Student: The target is a Myb-like domain-containing protein from Paxillus rubicundulus Ve08.2h10: MSPSQAPTSAPVSWSLADVNVLIDEVIAQQAKAGDGLNFRPSVWTSISACPGLSKPVKGGPKTGKSCREKWKRVR

The starting binder is a nanobody: QVQLQESGGGLVQAGDSLRLSCTTSGSISNIIVVGWFRQAPGEEREFGASIRSDGGTRYADSVKGRFTISRDNAKNTVYLQMNSLKAEDTAVYYCAALRRESPDSGYYIAYWGQGTQVTVSS

Predicted structure:
Amino acid sequence: MSPSQAPTSAPVSWSLADVNVLIDEVIAQQAKAGDGLNFRPSVWTSISACPGLSKPVKGGPKTGKSCREKWKRVR
Amino acid sequence: QVQLQESGGGLVQAGDSLRLSCTTSGSISNIIVVGWFRQAPGEEREFGASIRSDGGTRYADSVKGRFTISRDNAKNTVYLQMNSLKAEDTAVYYCAALRRESPDSGYYIAYWGQGTQVTVSS
Repeated sequence: MSPSQAPTSAPVSWSLADVNVLIDEVIAQQAKAGDGLNFRPSVWTSISACPGLSKPVKGGPKTGKSCREKWKRVR
Repeated sequence: QVQLQESGGGLVQAGDSLRLSCTTSGSISNIIVVGWFRQAPGEEREFGASIRSDGGTRYADSVKGRFTISRDNAKNTVYLQMNSLKAEDTAVYYCAALRRESPDSGYYIAYWGQGTQVTVSS
């Protein structure tokens, strides 16, 4: 018996502080979104570059994709 | 459904203060952040300030130190206190709220007010 699937990339870690930065960046970006409900990938890339997001000590960096995916989970 | 109503705009002199109000009503329990934005004629709309449900605030560099965002939960109202107003602060000011529509689905909706005019004469 072996693990059927192991992640091939490091998972992205999201602290409470990171989540708060994501919330602040998403509302700030609403000004740029035109009609506003779906951001283009370049907007998510810009959010991922925000200096308030923690840098990884271990695990993967935050990317536009990971920010968009985390936003789907913000409560 | 969420309704936002801005009020408090008007004509003032440079150096004056003005307080804007954004009153929210309707299904407001899952609003996670409220923000103020502004749009001057011929310009793109720009972010001014925001306040999260946990009380955390953020300001655009152009207004830091002059504007303060705050909230009165009993009145369901978010305020923008604008001090040391300048002619370049002349704009229509809008409030917006992000509401999480389902706890686990990842969907949110942005709601916008109709705007209130602020005019700063020199």

Where do they meet?

Tutor: Mostly along a target helix bearing polar Asn20, Asp24 and Gln30 and hydrophobic Ile23 and Ile27, and around target Trp71. Numbering is sequential along each chain, with no antibody scheme. Every structure and binding verdict here comes from computation rather than measurement.

Student: Round 1 edits the binder with R58N/S105Y/G106P/Y108F. Arg58 hydrogen-bonds to target Asp24's backbone and forms a salt bridge with Glu25. Ser105 has no steady partner, Gly106 grazes target Lys72, and Tyr108 meets target Trp71. Is this likely to harm binding?

Tutor: No, it is predicted to help, and all four edits carry forward. Asn58 still touches target Asp24, Phe108 spans target Trp71 and Val74, and Tyr105 and Pro106 make no steady contact. Broader hydrophobic packing may contribute, though no edit is isolated.

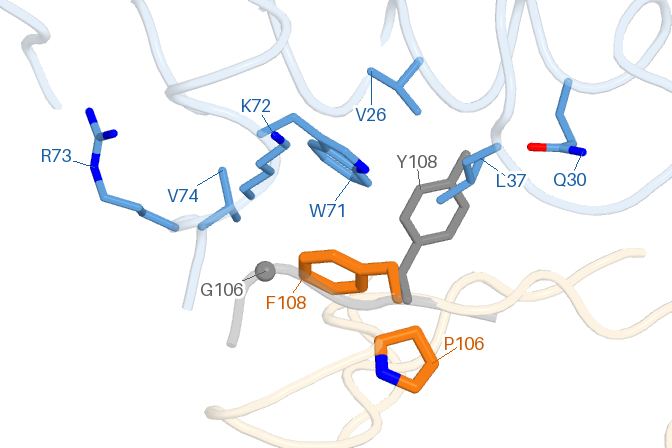
Y108F and G106P near target Trp71, Lys72 and Val74, with old side chains gray, new ones orange and target residues blue. Each close-up shows one of several predicted models, with close polar atoms joined by dashes; the text goes by what most predictions agree on, which may be fewer bonds.

Student: Round 2 is V33M/G35V. In the binder's CDR1 loop, Val33 rests against target Ile23 and Ile27, and Gly35 skims Ile27. Would this outcompete the best design so far?

Tutor: No, it is predicted to lose badly. No reliable binding arrangement emerges, so new contacts are unknown. Larger side chains may crowd the helix.

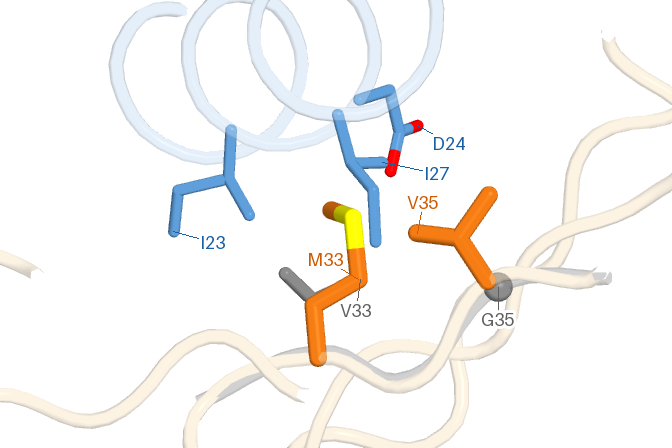
V33M/G35V overlaid on the earlier pose, near target Ile23, Asp24 and Ile27.

Student: Round 3 is V33G/S50G/L98F/A110N. Val33 meets those target isoleucines, Ser50 brushes target Asp24 and Ile27, Leu98 contacts target Ile27 and Trp71, and Ala110 touches target Gln30. Is binding preserved?

Tutor: Yes, essentially preserved in the prediction, but the edits are not adopted. Both glycines only graze target Ile27, Phe98 meets target Ile27 and Gln30, and Asn110 hydrogen-bonds to Gln30. Gains in the CDR3 loop may offset contacts lost elsewhere.

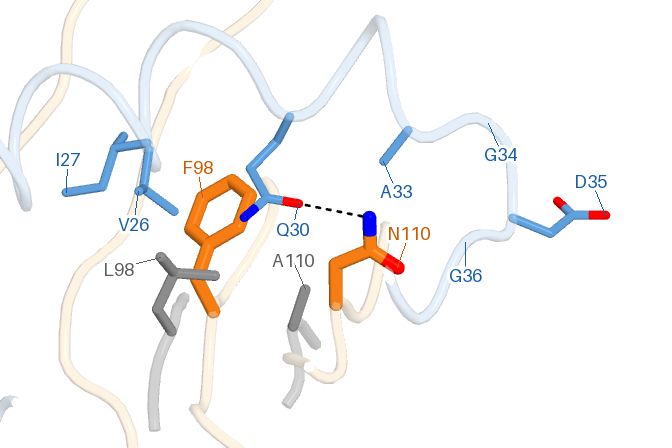
L98F and A110N near target Ile27 and Gln30.

Student: Round 4 is L98R/Y107N. Leu98 lies against target Ile27 and Trp71, while Tyr107 has no steady partner. I'm curious whether the target is held more firmly.

Tutor: No, the prediction is far less firmly, with no dependable pose. Putting arginine's charge against a hydrophobic patch is a plausible cost.

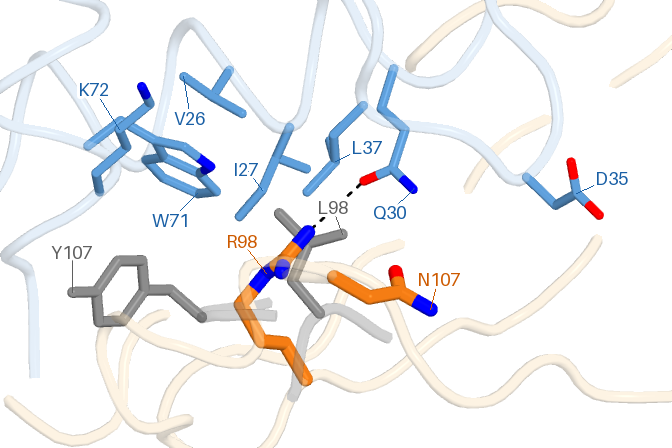
L98R/Y107N near target Ile27, Gln30 and Trp71.

Student: Round 5 is D54S/F108T. Asp54 hydrogen-bonds to target Asn20, and Phe108 covers target Trp71 and Val74. Would you keep it or drop it?

Tutor: Drop it; predicted binding suffers greatly, and the complex is uncertain. Threonine may cover too little of that patch, while serine may not reach target Asn20.

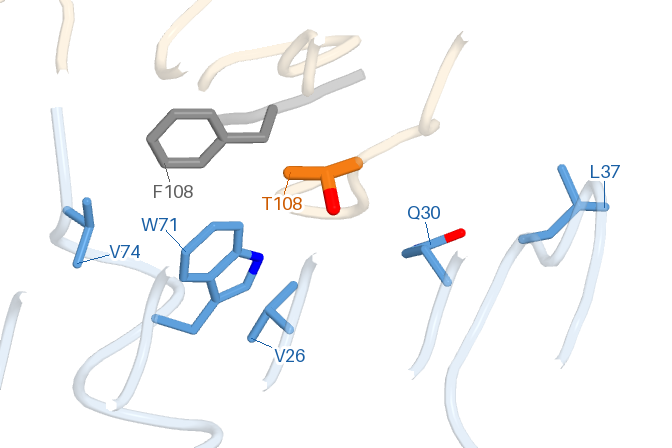
F108T near target Leu37, Trp71 and Val74.

Student: Round 6 is R52S/L98V. Arg52, in CDR2, hydrogen-bonds to target Asn20, lies along Ile23 and forms a salt bridge with Asp24. Leu98 meets target Ile27 and Trp71. True or false: this favors binding.

Tutor: False; it is expected to disfavor binding strongly, and no convincing pose appears. Both side chains shorten, possibly leaving their partners out of reach.

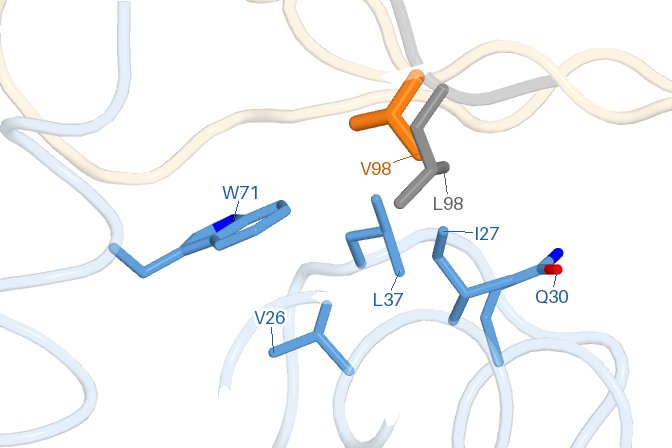
L98V near target Ile27, Gln30 and Trp71.

Student: Round 7 is V33W/R52K, replacing the valine beside target Ile23 and Ile27 and the arginine linking target Asn20 and Asp24. Is it likely to be harmful?

Tutor: Yes, it is predicted to be very harmful, leaving the binder's placement unclear. Tryptophan may be too bulky, and lysine keeps arginine's charge without its flat hydrogen-bonding group.

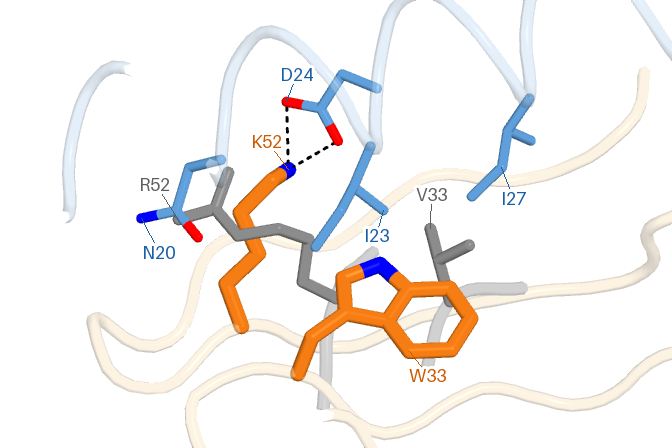
V33W/R52K near target Asn20, Ile23, Asp24 and Ile27.

Student: Round 8 is L98G/R100K/F108Y/A110E. Leu98 and Phe108 share target Trp71, and Ala110 touches target Gln30. Arg100 hydrogen-bonds to target Val74's backbone, beside the like-charged Arg75. Would this outcompete the best design so far?

Tutor: No, it is expected to lose heavily, with no trustworthy pose. Removing leucine's hydrophobic side chain could matter, but four edits obscure the cause.

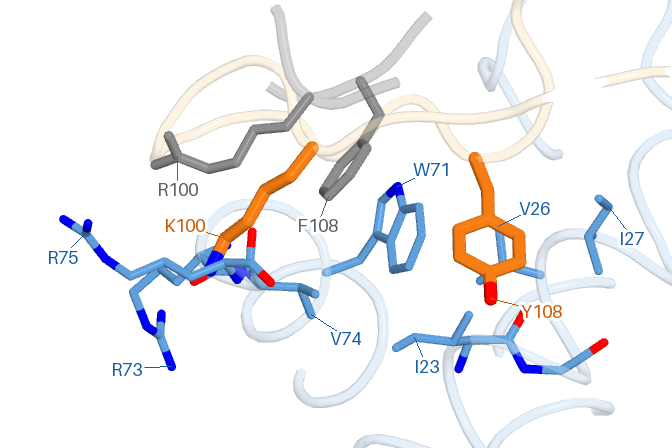
F108Y and R100K overlaid on the earlier pose, near target Trp71, Val74 and Arg75.

Student: Round 9 is R52N/N58A. Both old residues touch target Asp24, and Arg52 also reaches target Asn20 and Ile23. Is binding preserved?

Tutor: No, predicted binding drops sharply, and the arrangement is unresolved. Shortening both residues may undo the polar contacts around target Asp24.

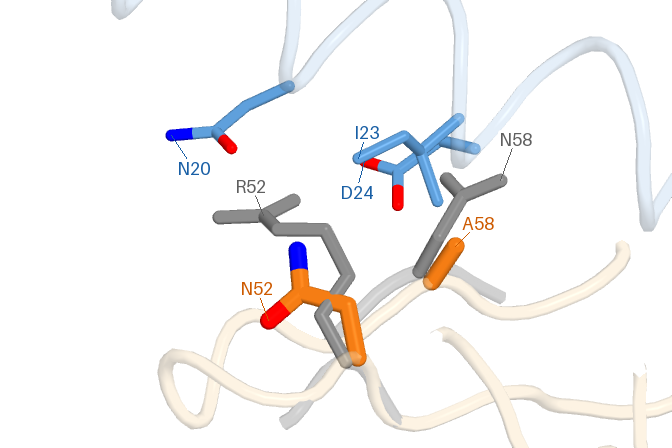
R52N/N58A overlaid on the earlier pose, near target Asn20, Ile23 and Asp24.

Student: Round 10 is R52Q/F108L. Arg52 links target Asn20 and Asp24, while Phe108 rests on target Trp71 and Val74. Does this leave the target bound more firmly?

Tutor: No, much less firmly as modelled, without a reliable pose. Glutamine cannot form the salt bridge and leucine lacks a broad aromatic face, so both patches may suffer.

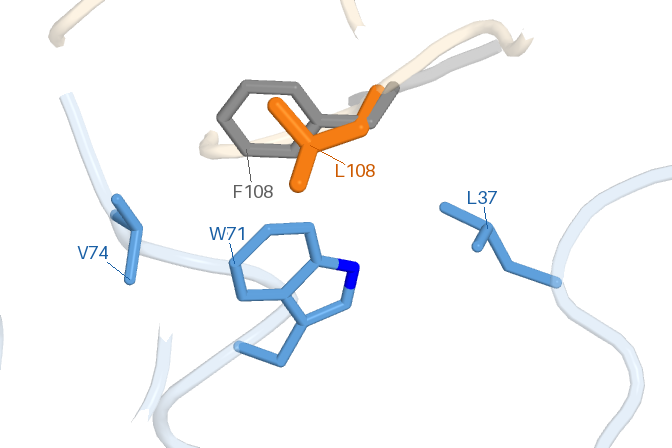
F108L overlaid on the earlier pose, near target Leu37, Trp71 and Val74.

Student: Round 11 is V34P/R52K. Val34 hardly reaches target Ile27, whereas Arg52 engages target Asn20, Ile23 and Asp24. Keep or drop?

Tutor: Drop it; computed binding is far worse, with no settled complex. Proline may distort the binder's strand, or lysine may again be a poor substitute.

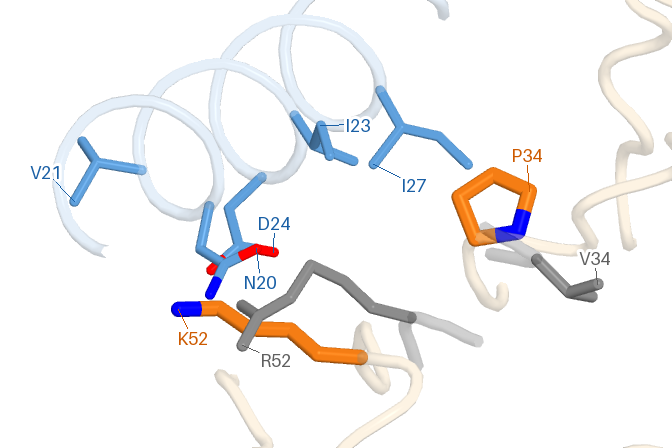
V34P/R52K overlaid on the earlier pose, near target Asn20, Asp24 and Ile27.

Student: Round 12 is D54L/F108V. Asp54 bonds to target Asn20, and Phe108 contacts target Trp71 and Val74. True or false: this favors binding.

Tutor: False; the prediction strongly disfavors it and offers no dependable arrangement. Leucine's side chain cannot hydrogen-bond, and valine may be too small to replace the ring.

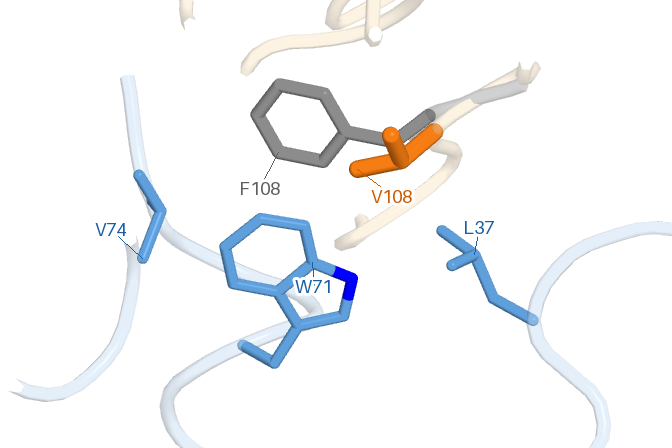
F108V overlaid on the earlier pose, near target Leu37, Trp71 and Val74.

Student: Round 13 is G35Y/F108Y. Gly35 skims target Ile27, and Phe108 covers target Trp71 and Val74. Is this likely to harm binding?

Tutor: Yes, it is predicted to be harmful. Tyr35 touches target Asp24 and Ile27 and hydrogen-bonds to Ile23's backbone, while Tyr108 adds bonds to the backbone of target Trp71 and Val74. But the pose shifts, and binder Ile32 and Val33 lose hydrophobic contacts, which may outweigh the new bonds.

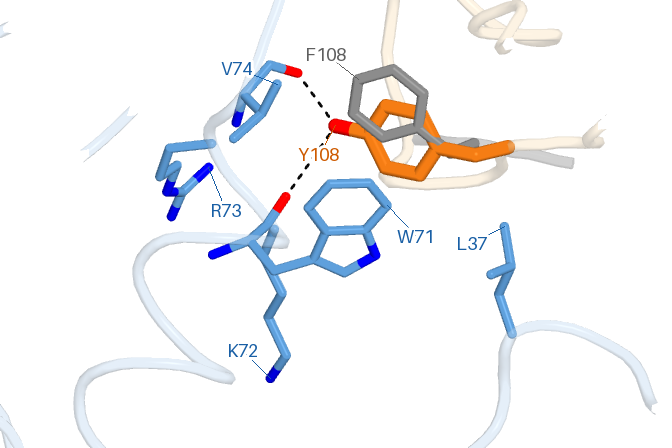
F108Y near target Trp71 and Val74.

Student: Round 14 is Y107K/A110P. Tyr107 has no steady contact, and Ala110 touches target Gln30. Would this outcompete the best design so far?

Tutor: Yes, it is predicted to, and both edits carry forward. Pro110 sits against target Gln30 and Gly36, while Lys107 finds no steady partner. Proline's ring may add packing and stiffen CDR3, though lysine could contribute indirectly.

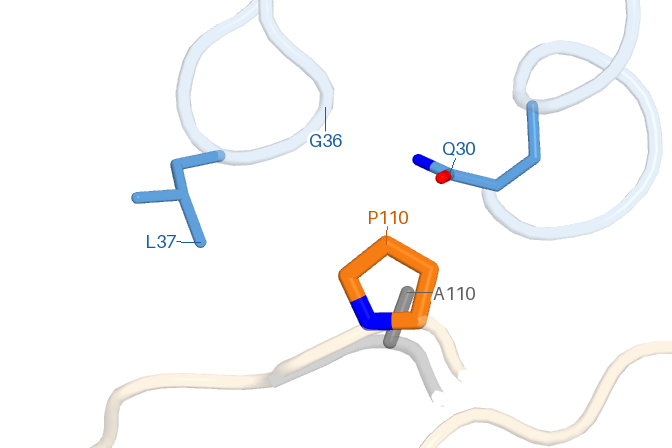
A110P near target Gln30, Gly36 and Leu37.

Student: Round 15 is G35P/R100K/K107M/P110L. Gly35 grazes target Ile27, Arg100 bonds to target Val74's backbone, Lys107 lacks a partner, and Pro110 meets target Gln30 and Gly36. Is binding preserved?

Tutor: No, predicted binding is greatly reduced. Pro35 contacts target Ile27, Lys100 keeps the backbone bond, Met107 stays unpartnered, and Leu110 retains only target Gln30. Binder Ile32 loses target Ile23 and Trp71, and binder Phe37 loses target Ile27. That suggests poorer seating, but hardly explains so large a drop.

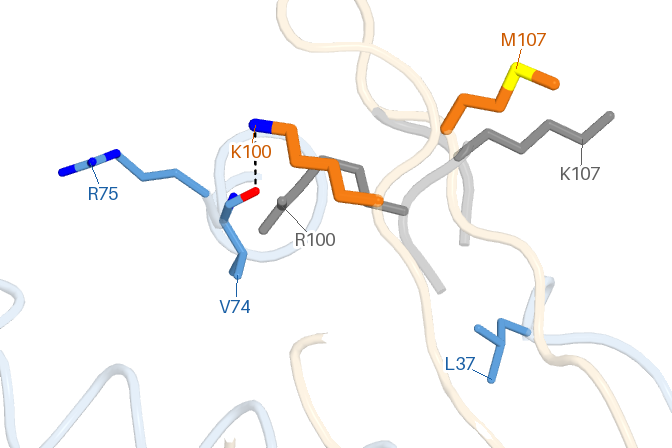
R100K and K107M with target Leu37, Val74 and Arg75.

Student: Round 16 is R52K/K107Y. Arg52 engages target Asn20, Ile23 and Asp24; Lys107 has no steady contact. Is the target held more firmly?

Tutor: No, far less firmly by prediction, with no credible pose. Since Tyr107 is tolerated in earlier designs, Lys52 is the likelier cause, suggesting that positive charge alone is insufficient there.

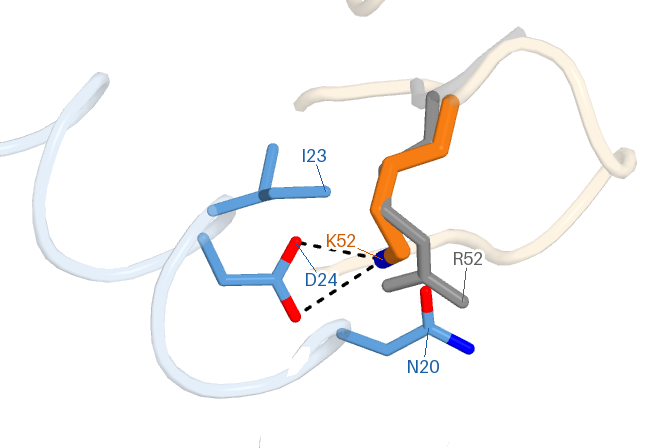
R52K near target Asn20, Ile23 and Asp24.

Student: Round 17 is S50N/P106I. Ser50 brushes target Asp24 and Ile27, and Pro106 now rests against target Lys72. Would you keep it?

Tutor: No, drop it; expected binding suffers badly, and placement is uncertain. Asparagine may crowd the helix, or losing proline may loosen CDR3.

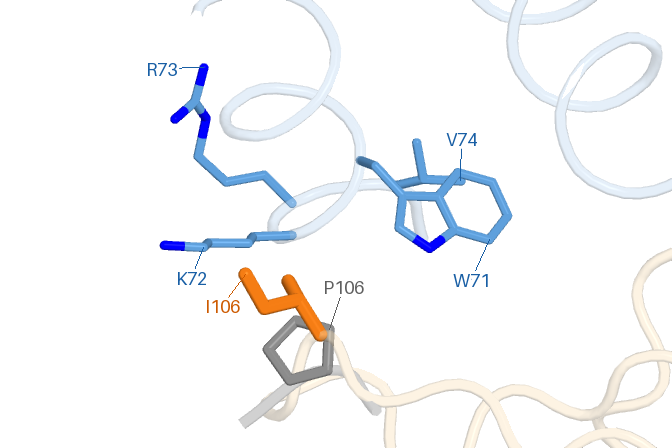
P106I overlaid on the earlier pose, near target Trp71 and Lys72.

Student: Round 18 is R52H/D54N. Both old residues hydrogen-bond to target Asn20, and Arg52 also touches target Ile23 and pairs with Asp24's charge. True or false: this favors binding.

Tutor: True, as predicted, and both edits are kept. His52 hydrogen-bonds to target Asp24 and to Asn20's side chain and backbone, still touching Ile23. Asn54 keeps the bond to target Asn20, and binder Ser50 gains one to target Asp24, while packing elsewhere rearranges. A compact hydrogen-bond network may more than replace the salt bridge, though the two edits cannot be separated.

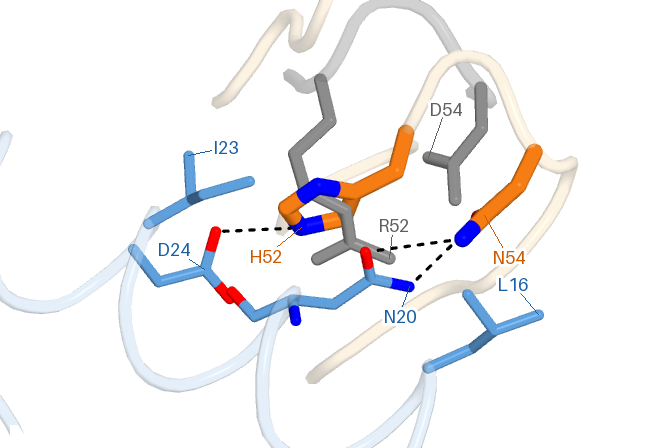
R52H/D54N near target Leu16, Asn20, Ile23 and Asp24.

Student: Which design is best overall?

Tutor: The one carrying R52H/D54N/R58N/S105Y/G106P/Y107K/Y108F/A110P. It is predicted to bind far better than the start, with a confidently modelled interface: QVQLQESGGGLVQAGDSLRLSCTTSGSISNIIVVGWFRQAPGEEREFGASIHSNGGTNYADSVKGRFTISRDNAKNTVYLQMNSLKAEDTAVYYCAALRRESPDYPKFIPYWGQGTQVTVSS

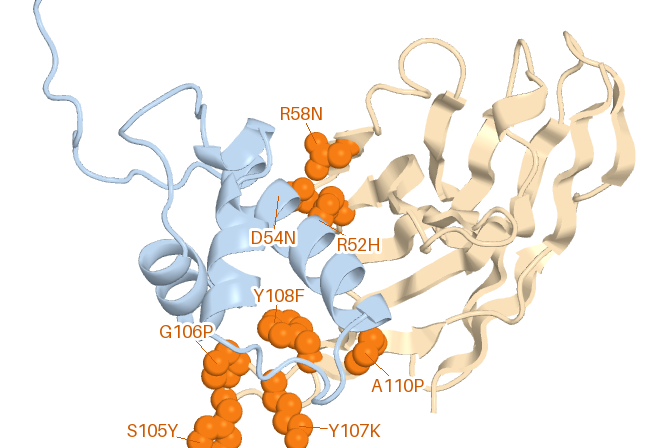
The final complex, with the target pale blue, the binder pale orange and side chains that differ from the start as orange spheres.

Student: What does this target want from a binder?

Tutor: At target Asn20 and Asp24, the predictions favor hydrogen-bonding partners: binder Ser50, His52, Asn54 and Asn58. Over target Ile23 and Ile27, they favor hydrophobic cover from binder Ile32, Val33, Phe37, Leu98 and Trp112. They also favor aromatic Phe108 against target Trp71 and Val74, compact Pro110 against target Gln30, and Arg100 reaching target Val74's backbone.

They disfavor binders with bulk at 33 or 35, arginine or small residues at 98, nonaromatic residues at 108, or lysine, serine, asparagine or glutamine at 52. Those edits all come in combinations, so each warning is an inference.